# Mutating a minibinder against a Vibrionaceae membrane protein

The target is a membrane protein from Vibrionaceae, possibly just one domain of it.

Target sequence: MDVSRWEQLTLRALHSEREDNPSIAVVHYQLALAESQQLTPMKGTRDELEELLTIKVMSCHNLANFWRNQGDDEFELKYLQLASEQVMAMVPQCPRRNCESFIASLGCCKSALIEFLKRHPNPIVARQVENINVSNQCELIARFRLH

Starting binder sequence: MTEKEQRELSRNEIALLIRELQKFVDALDDEGITPEEVKAAIKALMKVVENYPEFVEFLEDLLEIADDDNGDFDVEDILRILRLLIKRVQEFLQ

Co-folded model of the target and the binder:
């Protein structure tokens, strides 16, 4: 899995945002997200799957953070929700021995939504976050939650 | 285009660009616009700004994103991004 284009687009976005050029930054964040959705694991190894999960979550959270910094809580939420949706869509590809990466990624996504709710209380979103039940998405997550 | 030539663009040219961008954003804010109409409108705007390579490149990237996505990147994303662009261009008038 070659991540060099994703890295380049992400670095350009971060640079543009630091230079106070948000229109260019957001376009590069969006191109990075699109690249993350096109990446295909070549070998399906534990390390490759973990890297892919990290890239997908980071791409969404970069956009969420961007829109938060612009004061757009609607679009911040959009991309926070997209992050968890993308991780959950990958659950069927989880090898039984690699659930730790999915637990960590789902936990990161859920934590970001909880932090959003502290700043912007929303009962509908709060129920959605509670319904992001890791036990329904991965067998190992369900087993750990019983303990 | 050199930095000096970019800085020497007339205030009238910048004002016309802002007006065209604002008209474009207002047209996209209309309910019922289809994805094909959005793409056609972006291509039409590229023609208006064809002498400004930075804006052409920006709009080409925007069109690429719109072509790749089937639901998560929509007219609302494009409107917000274009409003950021308009704000940036308006700063050159100040």
């Amino acid at each position: 899995m070659d991540v060099s284009r994703w890295e380049q687009l992400t670095l350009r976005a971060l640079h543009s945002e630091r230079e106070d050029n948000p229109s260019i930054a957001v376009v590069h964040y969006q191109l990075a997200l699109a690249e993350s959705q096109q990446l295909t694991p070549m070998k399906g190894t534990r390390d490759e799957l973990e890297e892919l999960l990290t890239i997908k979550v980071m791409s969404c959270h970069n956009l969420a953070n961007f829109w938060r910094n612009q004061g757009d809580d609607e679009f911040e939420l959009k991309y926070l929700q997209l992050a968890s949706e993308q991780v959950m869509a990958m659950v069927p590809q989880c090898p039984r021995r690699n659930c730790e990466s999915f637990i960590a990624s789902l936990g990161c996504c859920k934590s970001a939504l909880i932090e959003f709710l502290k700043r912007h209380p929303n009962p509908i979103v709060a129920r959605q976050v509670e319904n992001i039940n890791v036990s329904n998405q991965c067998e190992l997550i369900a087993r750990f939650r019983l303990h | 285009m050199t930095e000096k030539e970019q800085r020497e663009l007339s205030r009238n040219e910048i004002a016309l660009l802002i007006r065209e961008l604002q008209k474009f954003v207002d047209a996209l804010d209309d309910e019922g616009i289809t994805p094909e109409e959005v793409k056609a409108a972006i291509k039409a705007l590229m023609k208006v700004v064809e002498n400004y390579p930075e804006f052409v490149e920006f709009l080409e990237d925007l069109l690429e994103i719109a072509d790749d996505d089937n639901g998560d990147f929509d007219v609302e994303d494009i409107l917000r991004i274009l409003r950021l662009l308009i704000k940036r261009v308006q700063e050159f008038l100040q």

All structures and binding outcomes here are computed, and none has been measured.

## Tyrosine in place of Phe73

The binder's Phe73 sits in a loop and rests against the target's Gln30. With tyrosine in its place, predicted affinity falls far below that of the starting design, so phenylalanine stays.

Tyr73 still meets Gln30, and the contacts do not explain the drop. The added hydroxyl may be hard to accommodate here.

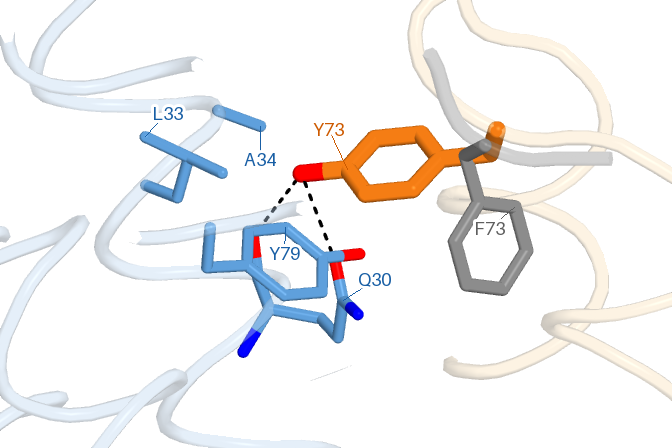
Tyrosine in place of Phe73 near the target's Gln30, Leu33, Ala34 and Tyr79, with the old side chain gray, the new one orange and target residues blue. Dashes in these pictures mark polar contacts in a single prediction; the description keeps to bonds found in a majority of the models.

## Leucine in place of Asp77

Asp77, in the binder's helix 5, lies against the target's Phe75, forms a salt bridge with Lys78 and hydrogen-bonds to Tyr79. With leucine installed, the design is predicted to be a better binder, and it becomes the best design so far.

Leu77 gives up the polar bonds and contacts the target's Gln30 and Phe75. The binder's Asp74 takes over the salt bridge to Lys78, while binder residues Asp72 and Phe73 lose their contacts with Lys78 and Gln30, respectively. A nonpolar side chain probably suits the aromatic ring of Phe75 better than a carboxylate, which is costly to pull out of water.

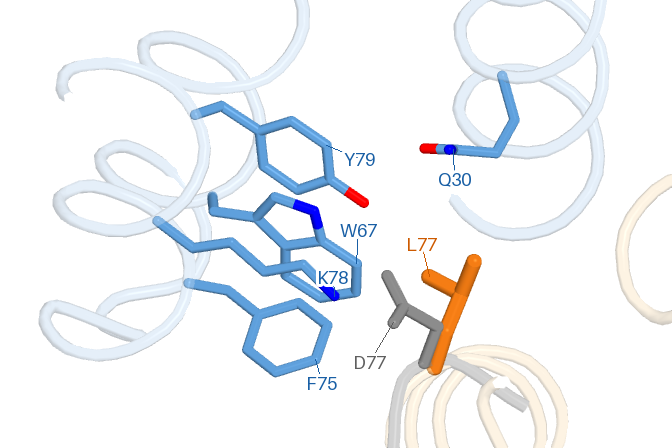
Leucine in place of Asp77, with the target's Gln30, Trp67, Phe75, Lys78 and Tyr79.

## Tyrosine, glutamate, histidine and alanine in place of Ile65, Asp74, Arg80 and Leu85

Ile65, in the binder's helix 4, touches the target's Val27, Gln30 and Leu31, and the loop residue Asp74 pairs with Lys78. In helix 5, Arg80 lies against the target's Trp67, Asp72 and Phe75 and forms salt bridges with its Asp72 and Glu74, while Leu85 grazes Ser23. Should these become tyrosine, glutamate, histidine and alanine, respectively, recognition is expected to deteriorate sharply. The mutations are discarded.

The design cannot be placed on the target with any confidence. Crowding by Tyr65 or loss of the arginine's charge could contribute, but no single mutation can be blamed.

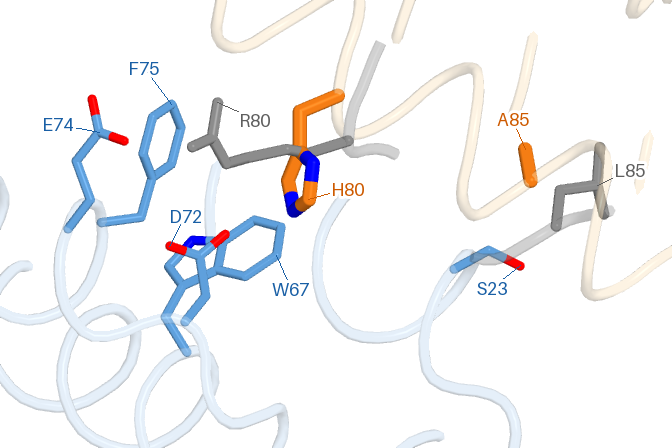
Histidine in place of Arg80 and alanine in place of Leu85, laid onto the earlier pose beside the target's Ser23, Trp67, Asp72, Glu74 and Phe75.

## Isoleucine in place of Leu84

The binder's Leu84, in helix 5, nestles against the target's Ser23, Phe66 and Trp67. With isoleucine in its place, predicted affinity holds about steady, and leucine is retained.

Ile84 keeps those partners and also reaches Pro22 and Gln70. The binder's Arg88 gains a salt bridge to the target's Asp20, while Arg80 no longer leans on the target's Asp72. This aromatic patch seems to accept either shape of a medium-sized hydrophobic side chain.

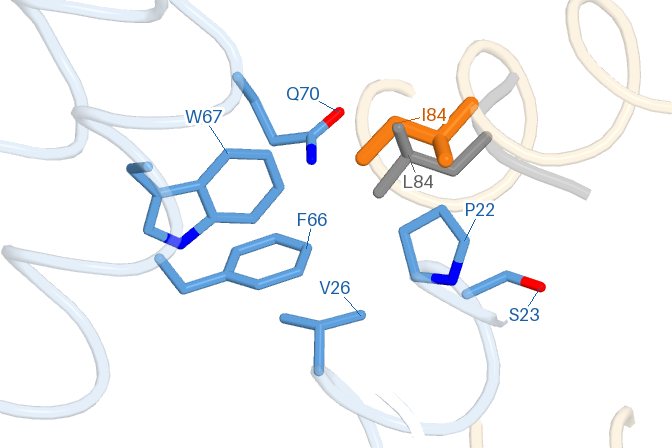
Isoleucine in place of Leu84, with the target's Pro22, Ser23, Phe66, Trp67 and Gln70.

## Lysine in place of Leu16

Leu16, in the binder's helix 2, has no lasting contact with the target. With lysine installed, the design is predicted to bind better and becomes the best design so far.

Lys16 makes no steady contact either, so the interface offers no explanation. An indirect effect on the binder's fold or overall charge is possible.

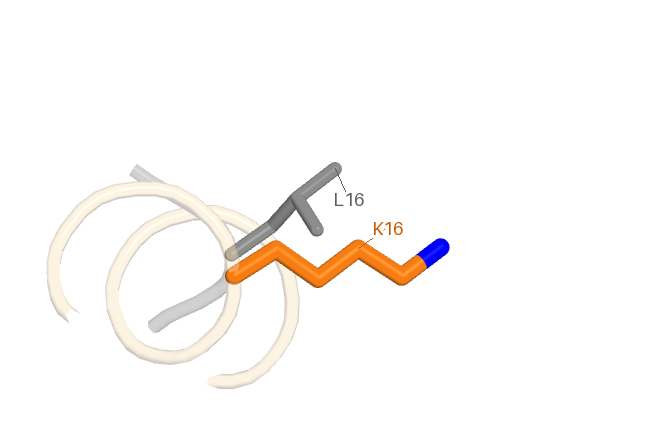
Lysine in place of Leu16, with no target residue near enough to draw.

## Valine in place of Ile65

The binder's Ile65 covers the target's Val27, Gln30 and Leu31 from helix 4. Should valine replace it, recognition is expected to continue much as before, and isoleucine stays.

Val65 keeps Gln30 and Leu31, but neither it nor the binder's Asp61 now rests on Val27. Valine is branched and nonpolar like isoleucine, and apparently covers enough of the patch despite being a carbon smaller.

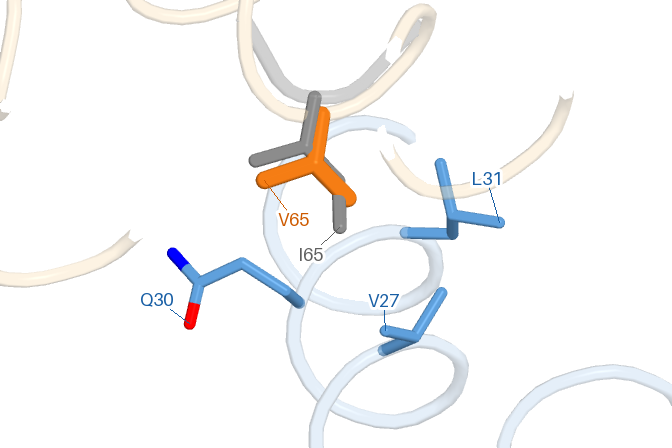
Valine in place of Ile65, with the target's Val27, Gln30 and Leu31.

## Glycine in place of Met1

Met1, at the binder's N-terminus, has no steady partner on the target. Glycine in its place leaves predicted affinity about level and is not carried forward.

Gly1 likewise makes no lasting contact, suggesting that this side chain contributes little.

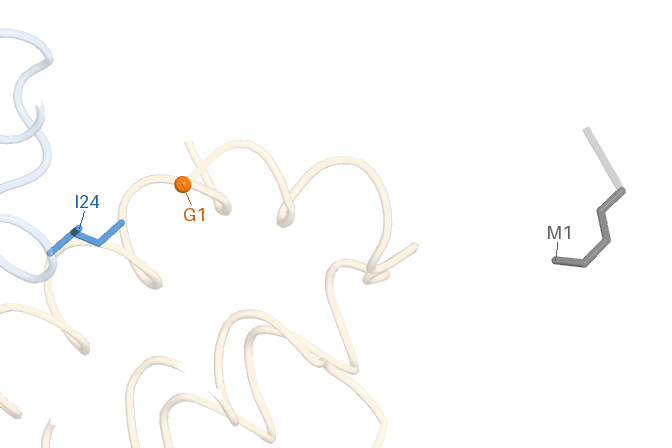
Glycine in place of Met1 near the target's Ile24, with the old binder laid onto the new pose.

## Glutamate in place of Arg88

The binder's Arg88, late in helix 5, only brushes the target's Asp20 and Asn21. With glutamate installed, the design is modelled as a roughly equivalent binder, so arginine stays.

Glu88 contacts Asn21, Pro22 and Ser23, and hydrogen-bonds to both the backbone and the side chain of Ser23. A carboxylate suits the exposed backbone NH groups at the start of a helix, but the cost of shedding water may offset the new bonds.

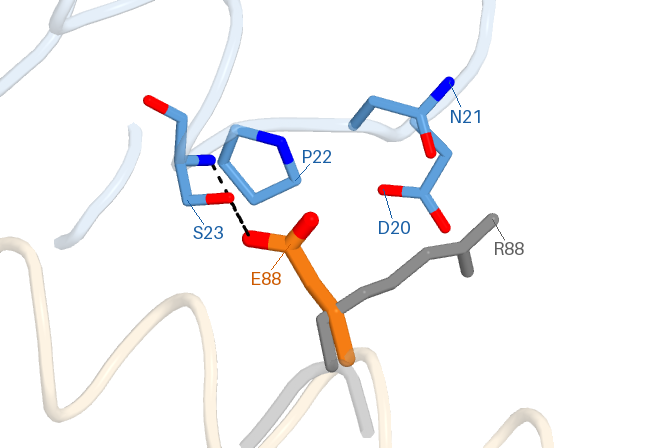
Glutamate in place of Arg88, with the target's Asp20, Asn21, Pro22 and Ser23.

## Lysine in place of Ile81

Ile81, in the binder's helix 5, sits against the target's Val26. Should lysine take its place, recognition is predicted to deteriorate greatly, and the mutation is dropped.

No reliable bound arrangement emerges. Lysine would probably bury a charge against a nonpolar surface that cannot compensate for it.

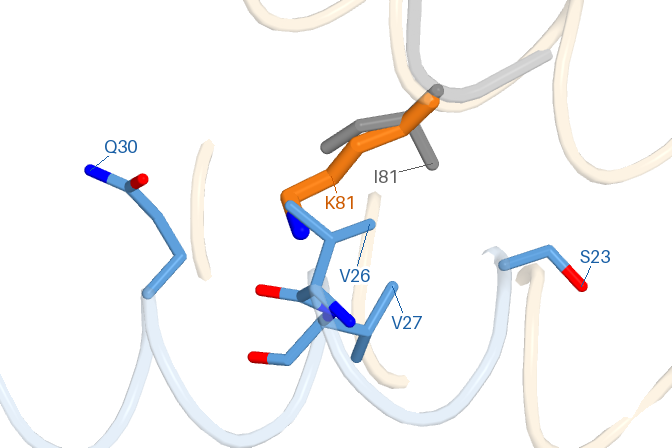
Lysine in place of Ile81, laid onto the earlier pose beside the target's Ser23, Val26, Val27 and Gln30.

## Arginine, threonine, methionine and histidine in place of Asn70, Leu77, Leu84 and Arg88

The binder's loop residue Asn70 hydrogen-bonds to the target's Gln37. In helix 5, Leu77 touches Gln30 and Phe75, Leu84 touches Ser23, Phe66 and Trp67, and Arg88 skims Asp20 and Asn21. With arginine, threonine, methionine and histidine in their respective places, predicted affinity falls steeply, and none is kept.

Arg70 trades the hydrogen bond for contact with Gln38. Thr77 keeps Gln30 and hydrogen-bonds to Lys78 but leaves Phe75. Met84 retains leucine's partners and adds Pro22, His88 grazes Asn21, and the binder's Arg80 stops resting on the target's Asp72. Losing the nonpolar contact with Phe75 would fit the earlier result at position 77, though this design cannot isolate a cause.

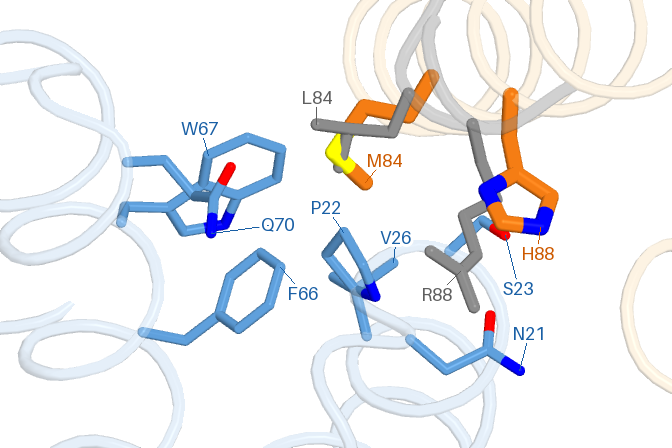
Methionine in place of Leu84 and histidine in place of Arg88, with the target's Asn21, Pro22, Ser23, Phe66 and Trp67.

## Phenylalanine in place of Asp61

Asp61, in the binder's helix 4, lies against the target's Val27 and Leu31. With phenylalanine installed, the design is predicted to be a far poorer binder, so aspartate stays.

Phe61 keeps both partners and adds His28, so the contacts do not account for the result. The ring may be too bulky, or the negative charge may matter. Nonpolar neighbors alone do not guarantee that a hydrophobic mutation will help.

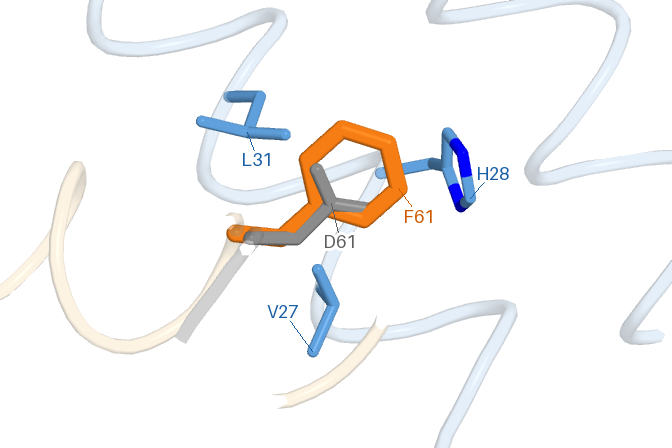
Phenylalanine in place of Asp61, with the target's Val27, His28 and Leu31.

## Glycine in place of Asn70

From its loop, the binder's Asn70 hydrogen-bonds to the target's Gln37. Should glycine replace it, recognition is expected to remain about the same, and asparagine is retained.

Gly70 has no steady target contact. The lost bond was probably worth little, as is common where water can satisfy both partners.

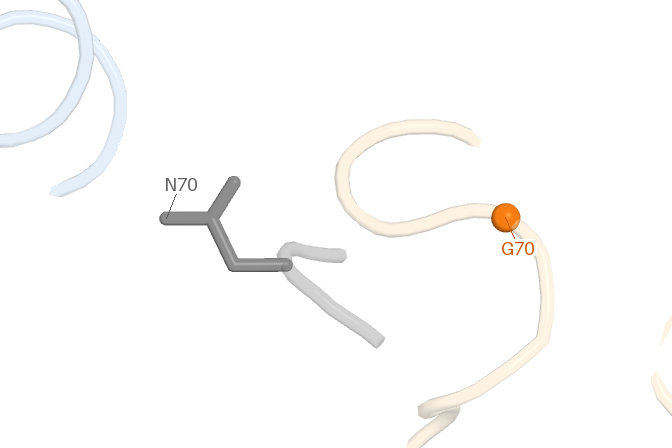
Glycine in place of Asn70, with the old binder laid onto the new pose and no target residue near enough to draw.

## Glutamine in place of Glu76

The binder's Glu76, in helix 5, leans on the target's Phe75. With glutamine in its place, predicted affinity hardly moves, and glutamate stays.

Gln76 makes the same contact. The two side chains are similar in shape, so the charge seems unimportant here.

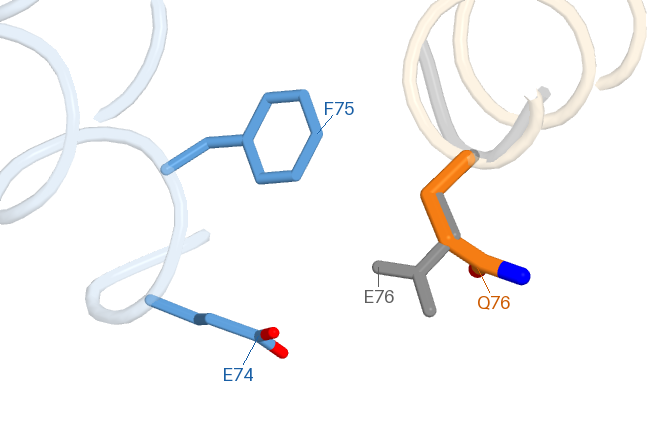
Glutamine in place of Glu76, with the target's Glu74 and Phe75.

## Leucine, histidine, threonine and glutamate in place of Thr2, Val25, Asp72 and Arg88

The binder's Thr2 in helix 1, Val25 in helix 2 and Asp72 in a loop have no steady target contacts, and Arg88 brushes the target's Asp20 and Asn21. With leucine, histidine, threonine and glutamate installed, respectively, the design is predicted to be a superior binder. It becomes the best design so far, and all four mutations are carried forward.

Glu88 contacts the target's Pro22 and Ser23 and again hydrogen-bonds to the serine's backbone and side chain. The other three still have no lasting partner. Since Glu88 alone made little difference, the gain presumably needs at least one of them, acting in a way the contacts do not reveal.

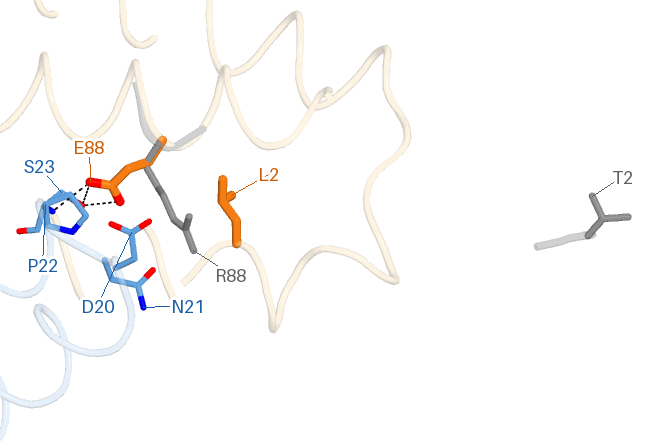
Glutamate in place of Arg88 and leucine in place of Thr2, with the target's Asp20, Asn21, Pro22 and Ser23.

## Asparagine in place of Leu84

The binder's Leu84 now fits against the target's Pro22, Ser23, Phe66 and Trp67. Should asparagine replace it, recognition is predicted to deteriorate sharply, so leucine stays.

Asn84 only grazes Ser23, Trp67 and Gln70. The binder's Phe58 also loses the target's Ile24, and Glu88 no longer sits snugly on Ser23. Given that isoleucine was tolerated, the likely requirement is a hydrophobic side chain, which a polar amide of similar size cannot supply.

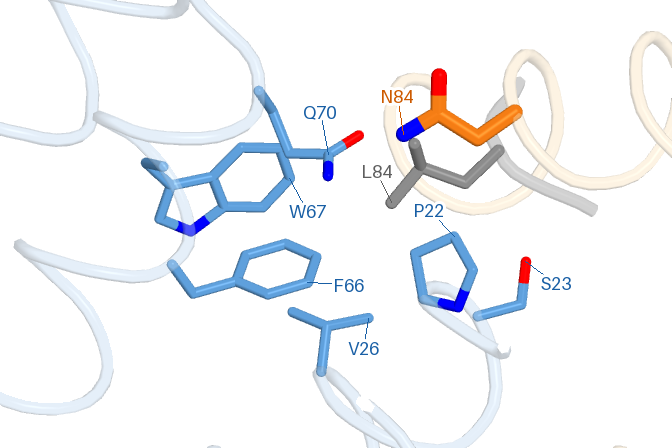
Asparagine in place of Leu84, with the target's Pro22, Ser23, Phe66, Trp67 and Gln70.

## Isoleucine in place of Met46

Met46, in the binder's helix 3, makes no lasting target contact. With isoleucine in its place, computed affinity holds roughly steady, and methionine is retained.

Ile46 also stays clear of the target, and this exchange of nonpolar residues probably disturbs little.

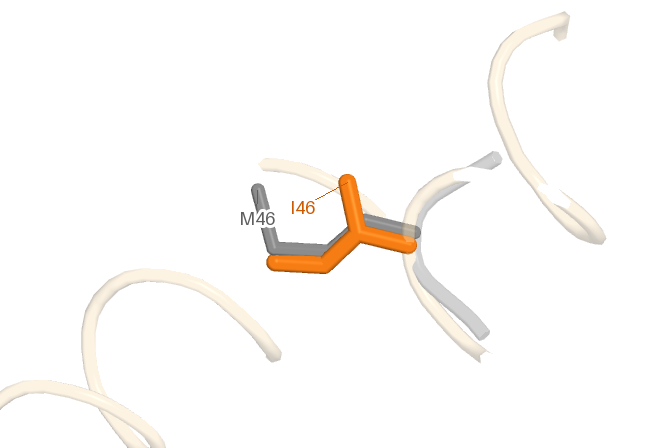
Isoleucine in place of Met46, with no target residue near enough to draw.

## Tyrosine in place of Arg80

The binder's Arg80 lies against the target's Trp67, Asp72 and Phe75 and forms salt bridges with its Asp72 and Glu74. With tyrosine installed, the design is predicted to be an inferior binder, and arginine stays.

Tyr80 rests on the same residues but cannot form the salt bridges. The binder's Leu77 gains contact with Trp67, while Leu84 loses it and Glu76 leaves Phe75. Arginine probably suits this site because it can lie against aromatic rings while also pairing with acids.

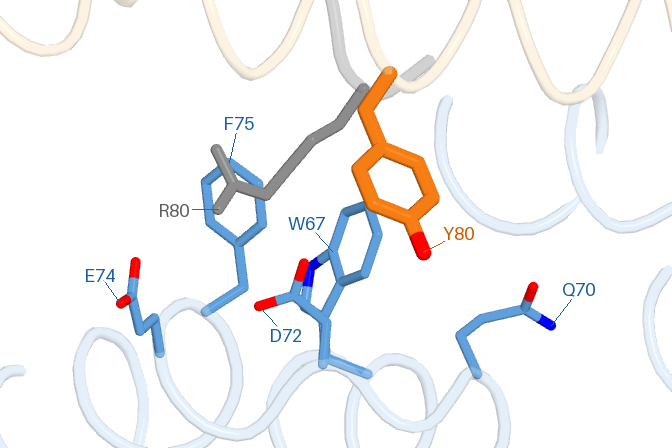
Tyrosine in place of Arg80, with the target's Trp67, Asp72, Glu74 and Phe75.

## The best design overall

The best design has leucine in place of Thr2, lysine in place of Leu16, histidine in place of Val25, threonine in place of Asp72, leucine in place of Asp77 and glutamate in place of Arg88. It is predicted to bind far better than the starting design, with a confidently modelled interface.

Final binder sequence: MLEKEQRELSRNEIAKLIRELQKFHDALDDEGITPEEVKAAIKALMKVVENYPEFVEFLEDLLEIADDDNGTFDVELILRILRLLIKEVQEFLQ

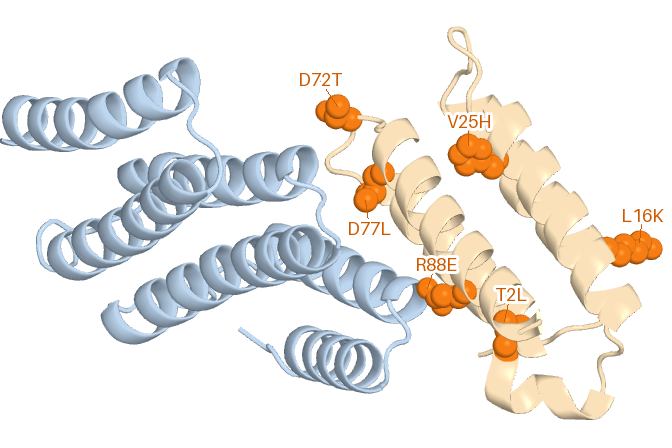
The final complex, with the target pale blue, the binder pale orange and side chains that differ from the start as orange spheres.

## What the target wants from a binder

The predictions favor a hydrophobic stripe along the binder's helix 5: leucine at 77 against the target's Gln30 and Phe75, isoleucine at 81 against Val26 and Val27, and leucine or isoleucine at 84 against Pro22, Phe66 and Trp67. Beside it, they favor arginine at 80 to pair with the target's Asp72 and Glu74. Glutamate at 88 bonds to the target's Ser23, though it brings no clear predicted gain alone, and the binder's Asp74 pairs with Lys78.

Helix 4 covers the target's Ser23, Ile24, Val27 and Leu31 with Phe58, Asp61, Glu64 and Ile65, and Glu64 also pairs with the target's Arg5. Valine serves about as well at 65. Neither the hydrogen bond from the binder's Asn70 nor the charge of its Glu76 appears essential.

The predictions argue against lysine at 81, asparagine at 84, phenylalanine at 61 and tyrosine at 80, and against tyrosine at 73, which was tried only in the starting design. Overall, they favor keeping the stripe nonpolar and the arginine's salt bridges intact, and they suggest that mutations away from the interface are also worth testing.